# Mutations in a nanobody against a Bacillota aspartyl protease

The target was an aspartyl protease from Bacillota, possibly a single domain of it.

Target sequence: MKLELVNRLLEVEMTISYKGKTKIIDKLVIDTGAAHTLISSDIVEEIGIYFENGDPLVSAYGIGGEEYSFRKPVDFIKLGTHEIPEMKLDFGNLDDWGINGLIGLDILMNGKFIIDLEKLELVQNH

Starting nanobody, numbered sequentially along the chain: QVQLVESGGGLVQAGGTLKLSCAASGSISSFLGLAWYRQAPGKQRELVASILLGVSTRYADSVKGRFTISKDNAENTLYLRMNSLKPEDTAVYYCKALEQRDDEFVFYWGQGTQVTVSS

The predicted pose of the binder on its target:
Amino acid sequence: MKLELVNRLLEVEMTISYKGKTKIIDKLVIDTGAAHTLISSDIVEEIGIYFENGDPLVSAYGIGGEEYSFRKPVDFIKLGTHEIPEMKLDFGNLDDWGINGLIGLDILMNGKFIIDLEKLELVQNH
Amino acid sequence: QVQLVESGGGLVQAGGTLKLSCAASGSISSFLGLAWYRQAPGKQRELVASILLGVSTRYADSVKGRFTISKDNAENTLYLRMNSLKPEDTAVYYCKALEQRDDEFVFYWGQGTQVTVSS
Repeated sequence: MKLELVNRLLEVEMTISYKGKTKIIDKLVIDTGAAHTLISSDIVEEIGIYFENGDPLVSAYGIGGEEYSFRKPVDFIKLGTHEIPEMKLDFGNLDDWGINGLIGLDILMNGKFIIDLEKLELVQNH
Repeated sequence: QVQLVESGGGLVQAGGTLKLSCAASGSISSFLGLAWYRQAPGKQRELVASILLGVSTRYADSVKGRFTISKDNAENTLYLRMNSLKPEDTAVYYCKALEQRDDEFVFYWGQGTQVTVSS
């Protein structure tokens, strides 16, 4: 699948399914330095993903107010042809950086992806 | 627990320059995202500048060409260099960080530093 170089970062699209609703999410940055994937909470509200009582929550503190991320299992994610069922993802506010998510090693290693910088492709190696 | 502490604010004449610092108690190289915000009295807090993964920068339209965000991993500090200051830049300035720690993403905010630009 194609990688796009945007503002010095590599971007892809990925499908998320939650309770039978699907969305293709763009502007997802490949981050091999991250163990876990983080998705913009604003972009997924339309498919019913939001914080619910019992979800793990991390709160930020300071004069600027409270900010958090939460963790929730989704039906599946699909990156290229690779599908991961019942994937646990983190959701938080990414508006400051103008992206919709960071794709970490939890997805990249599970799919055994190769990052081809010559062709700007994300390739799955069976 | 990571703490963010802003400094370098103060009173300056219009057209002047200030350099804000945000010192982190943890390693700044481990932060995925860093940002400066500001809040003027009676207004909502607004993004001024941000840097993602150390390379991707963004600026509010009102500060483009005048302000520069940067970081120094050796000094463990985020900077905001503010040139050609205007009275409209008067605000409390906050730094913000996004870190991945072990099995979670964590947001941090500083306490703020006052910048006052006199006409």

All structures and binding outcomes described here came from computational prediction, and none was measured.

## S56Y+F107K

Combining S56Y in CDR2 with F107K in CDR3 gave a variant inferior by the score to the starting nanobody. Ser56 had hydrogen-bonded to the side chain and backbone of target Asn7, whereas tyrosine only lay against Asn7 and Leu9. Lys107 stayed beside target Glu67 and gained a backbone bond to Tyr61, but lost the phenylalanine's contact with Trp97. Either mutation could have been responsible.

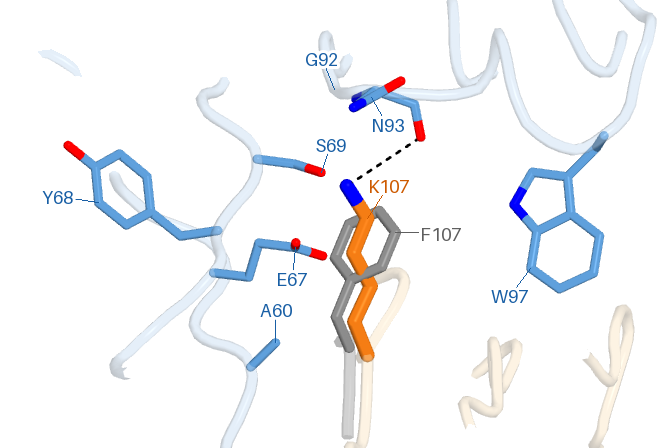
F107K, with the old side chain in gray, the new one in orange and target residues, including Ala60, Glu67 and Trp97, in blue. Throughout, dashed lines are the polar contacts of just the one model drawn; the discussion ignores those that don't recur across predictions.

## G33Q+F105I

With G33Q in CDR1 and F105I in CDR3, the score was essentially unchanged. Phe105 had spanned target His36, Thr37, Leu38 and Asp90 and made a backbone bond to Ser69, while isoleucine retained only Leu38. Gln33 merely grazed the target. New contacts from binder Leu32 to target Trp97 and Leu102 may have offset the losses. Neither mutation was kept.

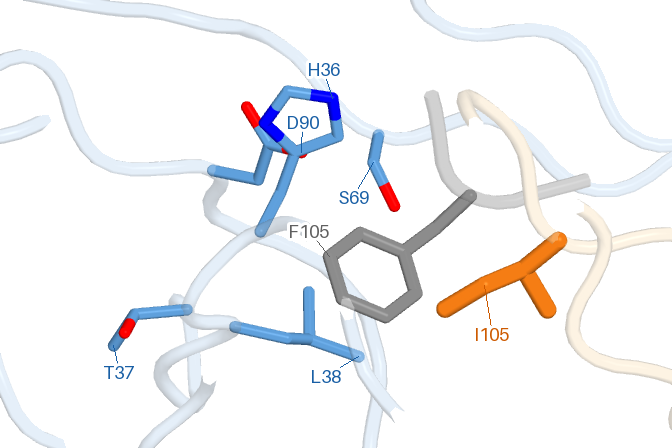
F105I beside target His36, Thr37, Leu38, Ser69 and Asp90.

## L52T

The single CDR2 mutation L52T was inferior by the score. Leucine had nestled among target Leu9, Trp97 and Ile99, but the shorter, more polar threonine reached only Leu9. The bond from binder Ser50 to the backbone of target Asp96 also disappeared. This hydrophobic patch probably needed the reach of a leucine.

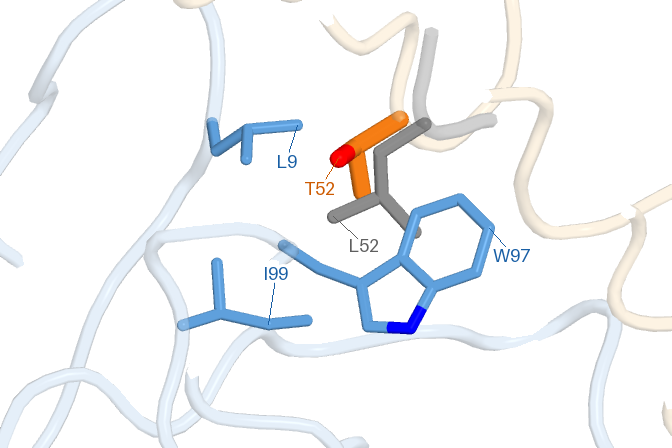
L52T with target Leu9, Trp97 and Ile99.

## S56T+F107E

S56T+F107E proved far inferior to the parent sequence by the score. Thr56 preserved the bond to the backbone of target Asn7 but not the one to its side chain. Glu107 left target Glu67 and Trp97 for Tyr61 and Gly62. Repulsion from Glu67 was a plausible cause, although the two mutations were not separated.

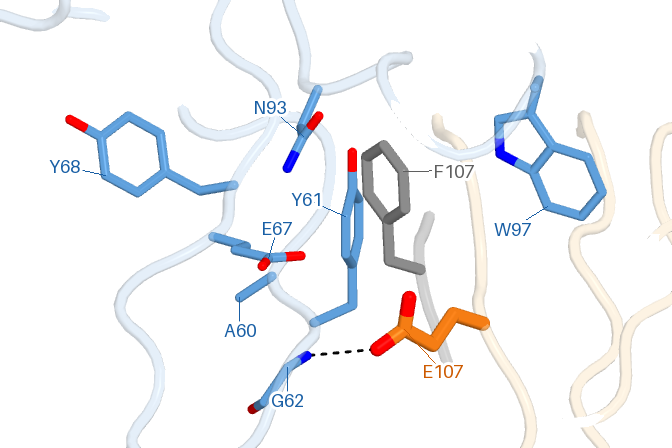
F107E among target Tyr61, Gly62, Glu67 and Trp97.

## L32K+E104R

The variant carrying L32K in CDR1 and E104R in CDR3 was superior by the score and became the parent sequence. Leu32 had only skimmed the target. Lysine formed a salt bridge with target Asp31, hydrogen-bonded to the backbone of target Gly33 and rested against Ala34 and Leu102, using both its charged tip and its aliphatic stem. Binder position 104 touched target Val58 before and after. The contacts therefore pointed to Lys32, without excluding a contribution from the charge reversal at 104.

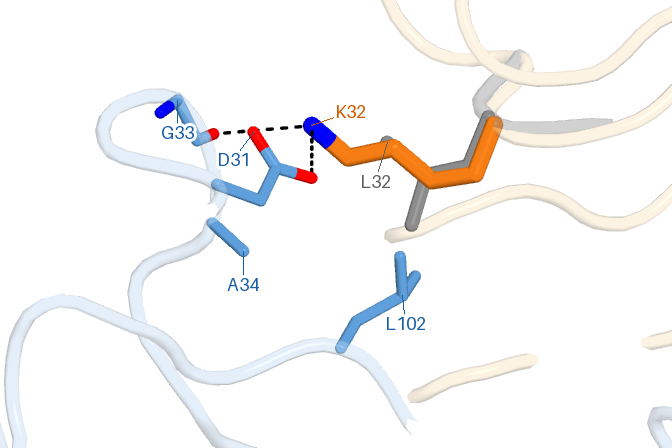
L32K beside target Asp31, Gly33, Ala34 and Leu102.

## L53W

By the score, L53W in CDR2 was inferior to the new parent sequence. Leucine had contacted target Leu9 and Asp31, and tryptophan added Val29, Ile99, Leu102 and a hydrogen bond to Asp31. Binder Lys32, however, lost its contact with target Leu102. The indole may have crowded a site that the lysine already served, so that a larger footprint brought no benefit.

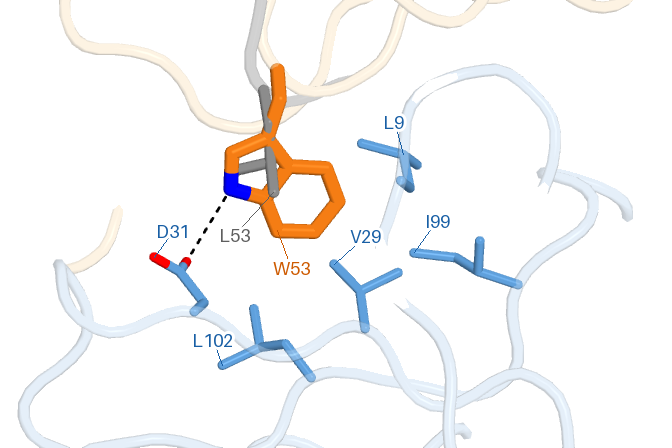
L53W with target Leu9, Val29, Asp31, Ile99 and Leu102.

## R58I

R58I, also in CDR2, scored about level with the parent sequence and was not retained. Arginine had lain against target Trp97 and Gly98, and isoleucine kept the Trp97 contact. This suggested that the positive charge contributed little here.

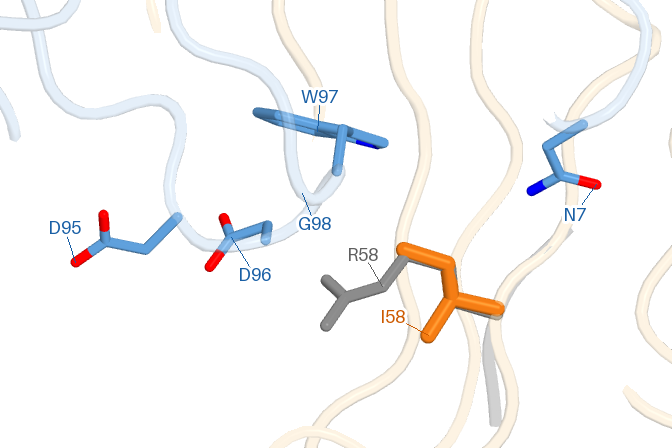
R58I near target Asp95, Asp96, Trp97 and Gly98.

## F107Y

F107Y yielded a variant superior by the score, and it was carried forward. In the parent sequence, Phe107 touched target Glu67, Tyr68, Asn93 and Trp97. Tyrosine gave up Trp97 but stayed against Glu67 and Tyr68 and hydrogen-bonded to the backbone of Asn93. Unlike the earlier lysine and glutamate, it supplied a polar group while preserving the aromatic ring, which probably explained the gain.

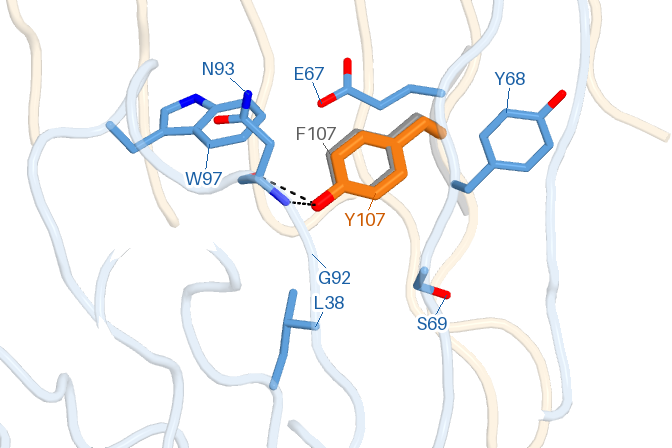
F107Y among target Glu67, Tyr68, Asn93 and Trp97.

## A35F+L53F

Together, A35F in CDR1 and L53F in CDR2 were far inferior by the score. Binder Ala35 had just brushed target Trp97, and phenylalanine there found no stable target contact. Phe53 spread onto target Val29, Ile99 and Leu102, and binder Lys32 again lost Leu102. The backbone bond from binder Leu34 to target Trp97 also broke. Bulk at 35 may have disturbed CDR1, compounding the crowding at 53.

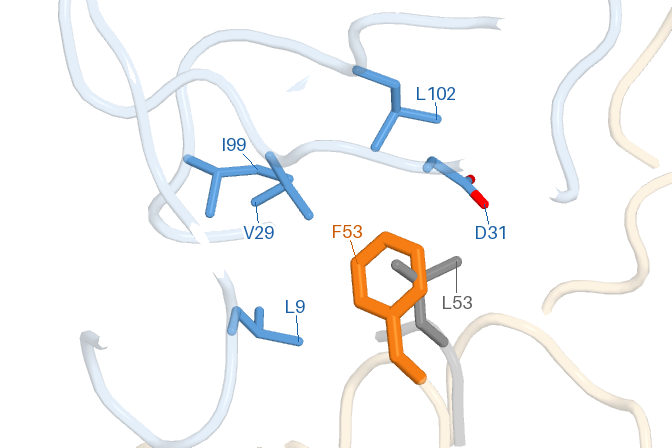
L53F with target Leu9, Val29, Asp31, Ile99 and Leu102.

## K96S+R104P

The CDR3 pair K96S+R104P scored as markedly inferior to the parent sequence. Lys96 had formed salt bridges with target Glu67 and Asp96, whereas the short, neutral serine made no lasting contact. Pro104 exchanged the arginine's contacts with target Pro56 and Val58 for Tyr68 and Ser69. Leaving the acidic pair without its lysine was a likely cost, though proline may also have reshaped the loop.

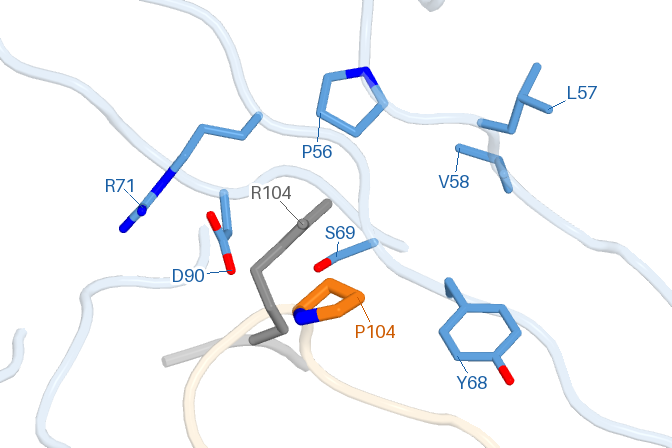
R104P near target Pro56, Val58, Tyr68, Ser69 and Arg71.

## G33A+L53W

Pairing G33A with L53W left the nanobody far inferior by the score. Trp53 made the same broad contacts as before, and Ala33 pressed against target Trp97, which glycine had hardly reached. Binder Lys32 lost target Ala34 and Leu102, and binder Leu34 lost its backbone bond to Trp97. The drop exceeded that of L53W alone, hinting at a penalty for the methyl group, although the parent sequence had since acquired Tyr107.

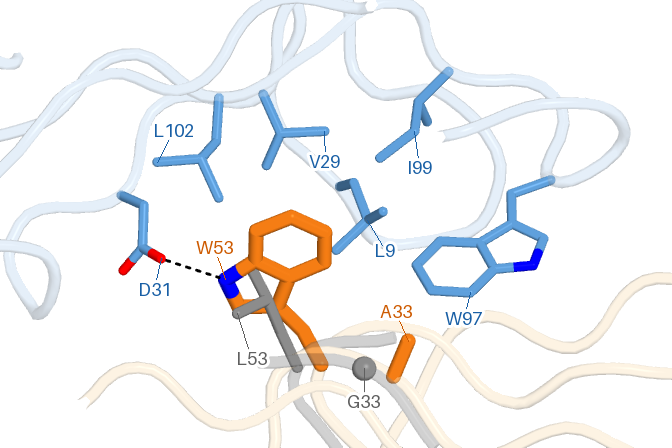
G33A+L53W with target Leu9, Val29, Asp31, Trp97, Ile99 and Leu102.

## G33E+F105L

G33E+F105L came out inferior by the score. Glu33 gained a hydrogen bond to target Trp97, but the backbones of binder Leu34 and Ile51 lost theirs to that residue. Leu105 kept target Leu38 and bonded through its backbone to Ala60, abandoning His36, Thr37, Ser69 and Asp90. The damage could have arisen at either site.

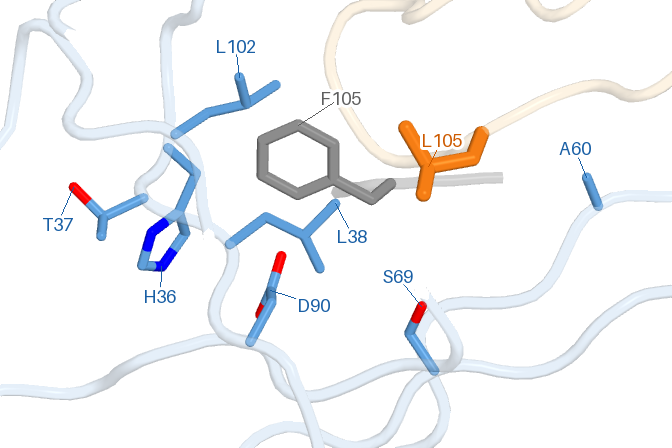
F105L beside target His36, Thr37, Leu38, Ala60, Ser69 and Asp90.

## Q100E+D103G

Introducing Q100E+D103G into CDR3 made a variant superior by the score, which became the parent sequence. Like glutamine, Glu100 lay against target Ala34 and Ala35 and bonded to the latter's backbone, and it added a bond to the backbone of target His36. A carboxylate is well suited to accepting bonds from backbone amides. Gly103 kept the backbone bond to target Arg71 while shedding the aspartate's salt bridge to it and contact with His36. Glycine may have let the loop settle or avoided neighboring negative charges, but neither mutation was tested alone.

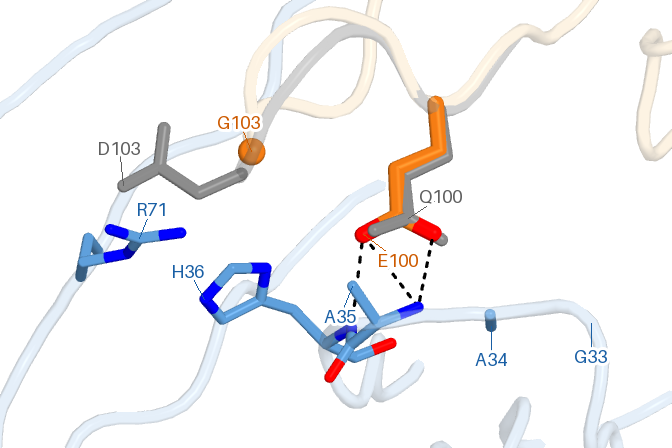
Q100E+D103G with target Ala34, Ala35, His36 and Arg71.

## S56K+F105I

Against this parent sequence, S56K+F105I was greatly inferior by the score. Lys56 forfeited the serine's hydrogen bonds to target Asn7 and lay along Leu9, Gly98 and Ile99. Ile105 again held only target Leu38, and binder Leu34 and Ile51 lost their backbone bonds to target Trp97. Since F105I had been tolerated in an earlier pair, suspicion fell more on Lys56, though the backgrounds differed.

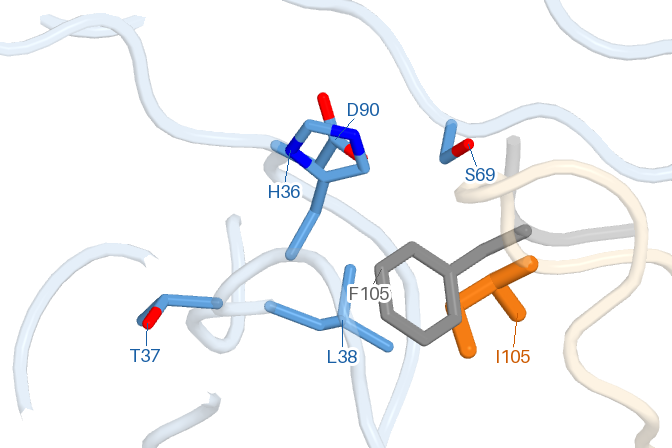
F105I among target His36, Thr37, Leu38, Ser69 and Asp90.

## G33Q

On its own, G33Q was inferior by the score. Glutamine contacted and hydrogen-bonded to target Trp97, but binder Leu34 lost its backbone bond there, and binder Tyr37 and Ser50 lost interactions with target Asp96. Every variant with a side chain at 33 lacked that Leu34 bond, suggesting that glycine left room for it. The neutral G33Q+F105I variant lacked it too, so the cost apparently depended on the surrounding sequence.

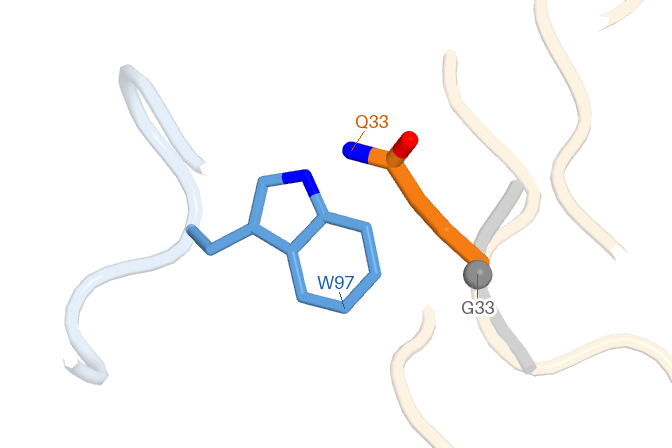
G33Q beside target Trp97.

## L32K+Q100E+D103G+E104R+F107Y

The best design overall carried L32K+Q100E+D103G+E104R+F107Y. It was far superior to the starting nanobody by the score, and its interface was predicted with confidence.

Final sequence: QVQLVESGGGLVQAGGTLKLSCAASGSISSFKGLAWYRQAPGKQRELVASILLGVSTRYADSVKGRFTISKDNAENTLYLRMNSLKPEDTAVYYCKALEERDGRFVYYWGQGTQVTVSS

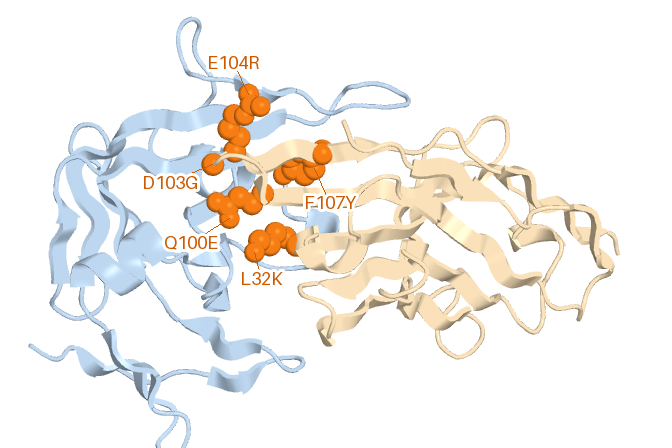
The whole final complex, with the target in pale blue, the binder in pale orange and the side chains that differ from the start as orange spheres.

## What the target wanted from a binder

The predictions favored a close fit around target Asp96 and Trp97, supplied by binder Tyr37, Ser50, Leu52 and Leu98 and the backbones of Leu34 and Ile51. They also favored lysines facing the target's acids, with binder Lys32 at Asp31 and binder Lys96 between Glu67 and Asp96. In CDR2, the preferred residues were medium-sized hydrophobic leucines at 52 and 53, against target Leu9, and a small hydrogen-bonding serine at 56, against target Asn7. Position 58 tolerated the loss of its charge.

In CDR3, the predictions favored tyrosine at 107, whose ring lay against target Glu67 and Tyr68 within bonding reach of the Asn93 backbone. They also favored Glu100 along the target backbone at Ala35 and Hi­s36, together with Gly103, and an aromatic Phe105 across target His36 to Leu38. The preferences at binder positions 32, 56, 96, 100, 103, 104 and 105 rested on paired mutations and were correspondingly less certain.

The predictions argued against shortening binder Leu52 to threonine, placing an aromatic ring at 53 and, in most settings, adding a side chain at 33. Variants with bulk at 35 or a charged residue at 107 also fared poorly. Extra contacts did not reliably improve predicted binding, particularly when they displaced the binder's backbone hydrogen bonds to target Trp97.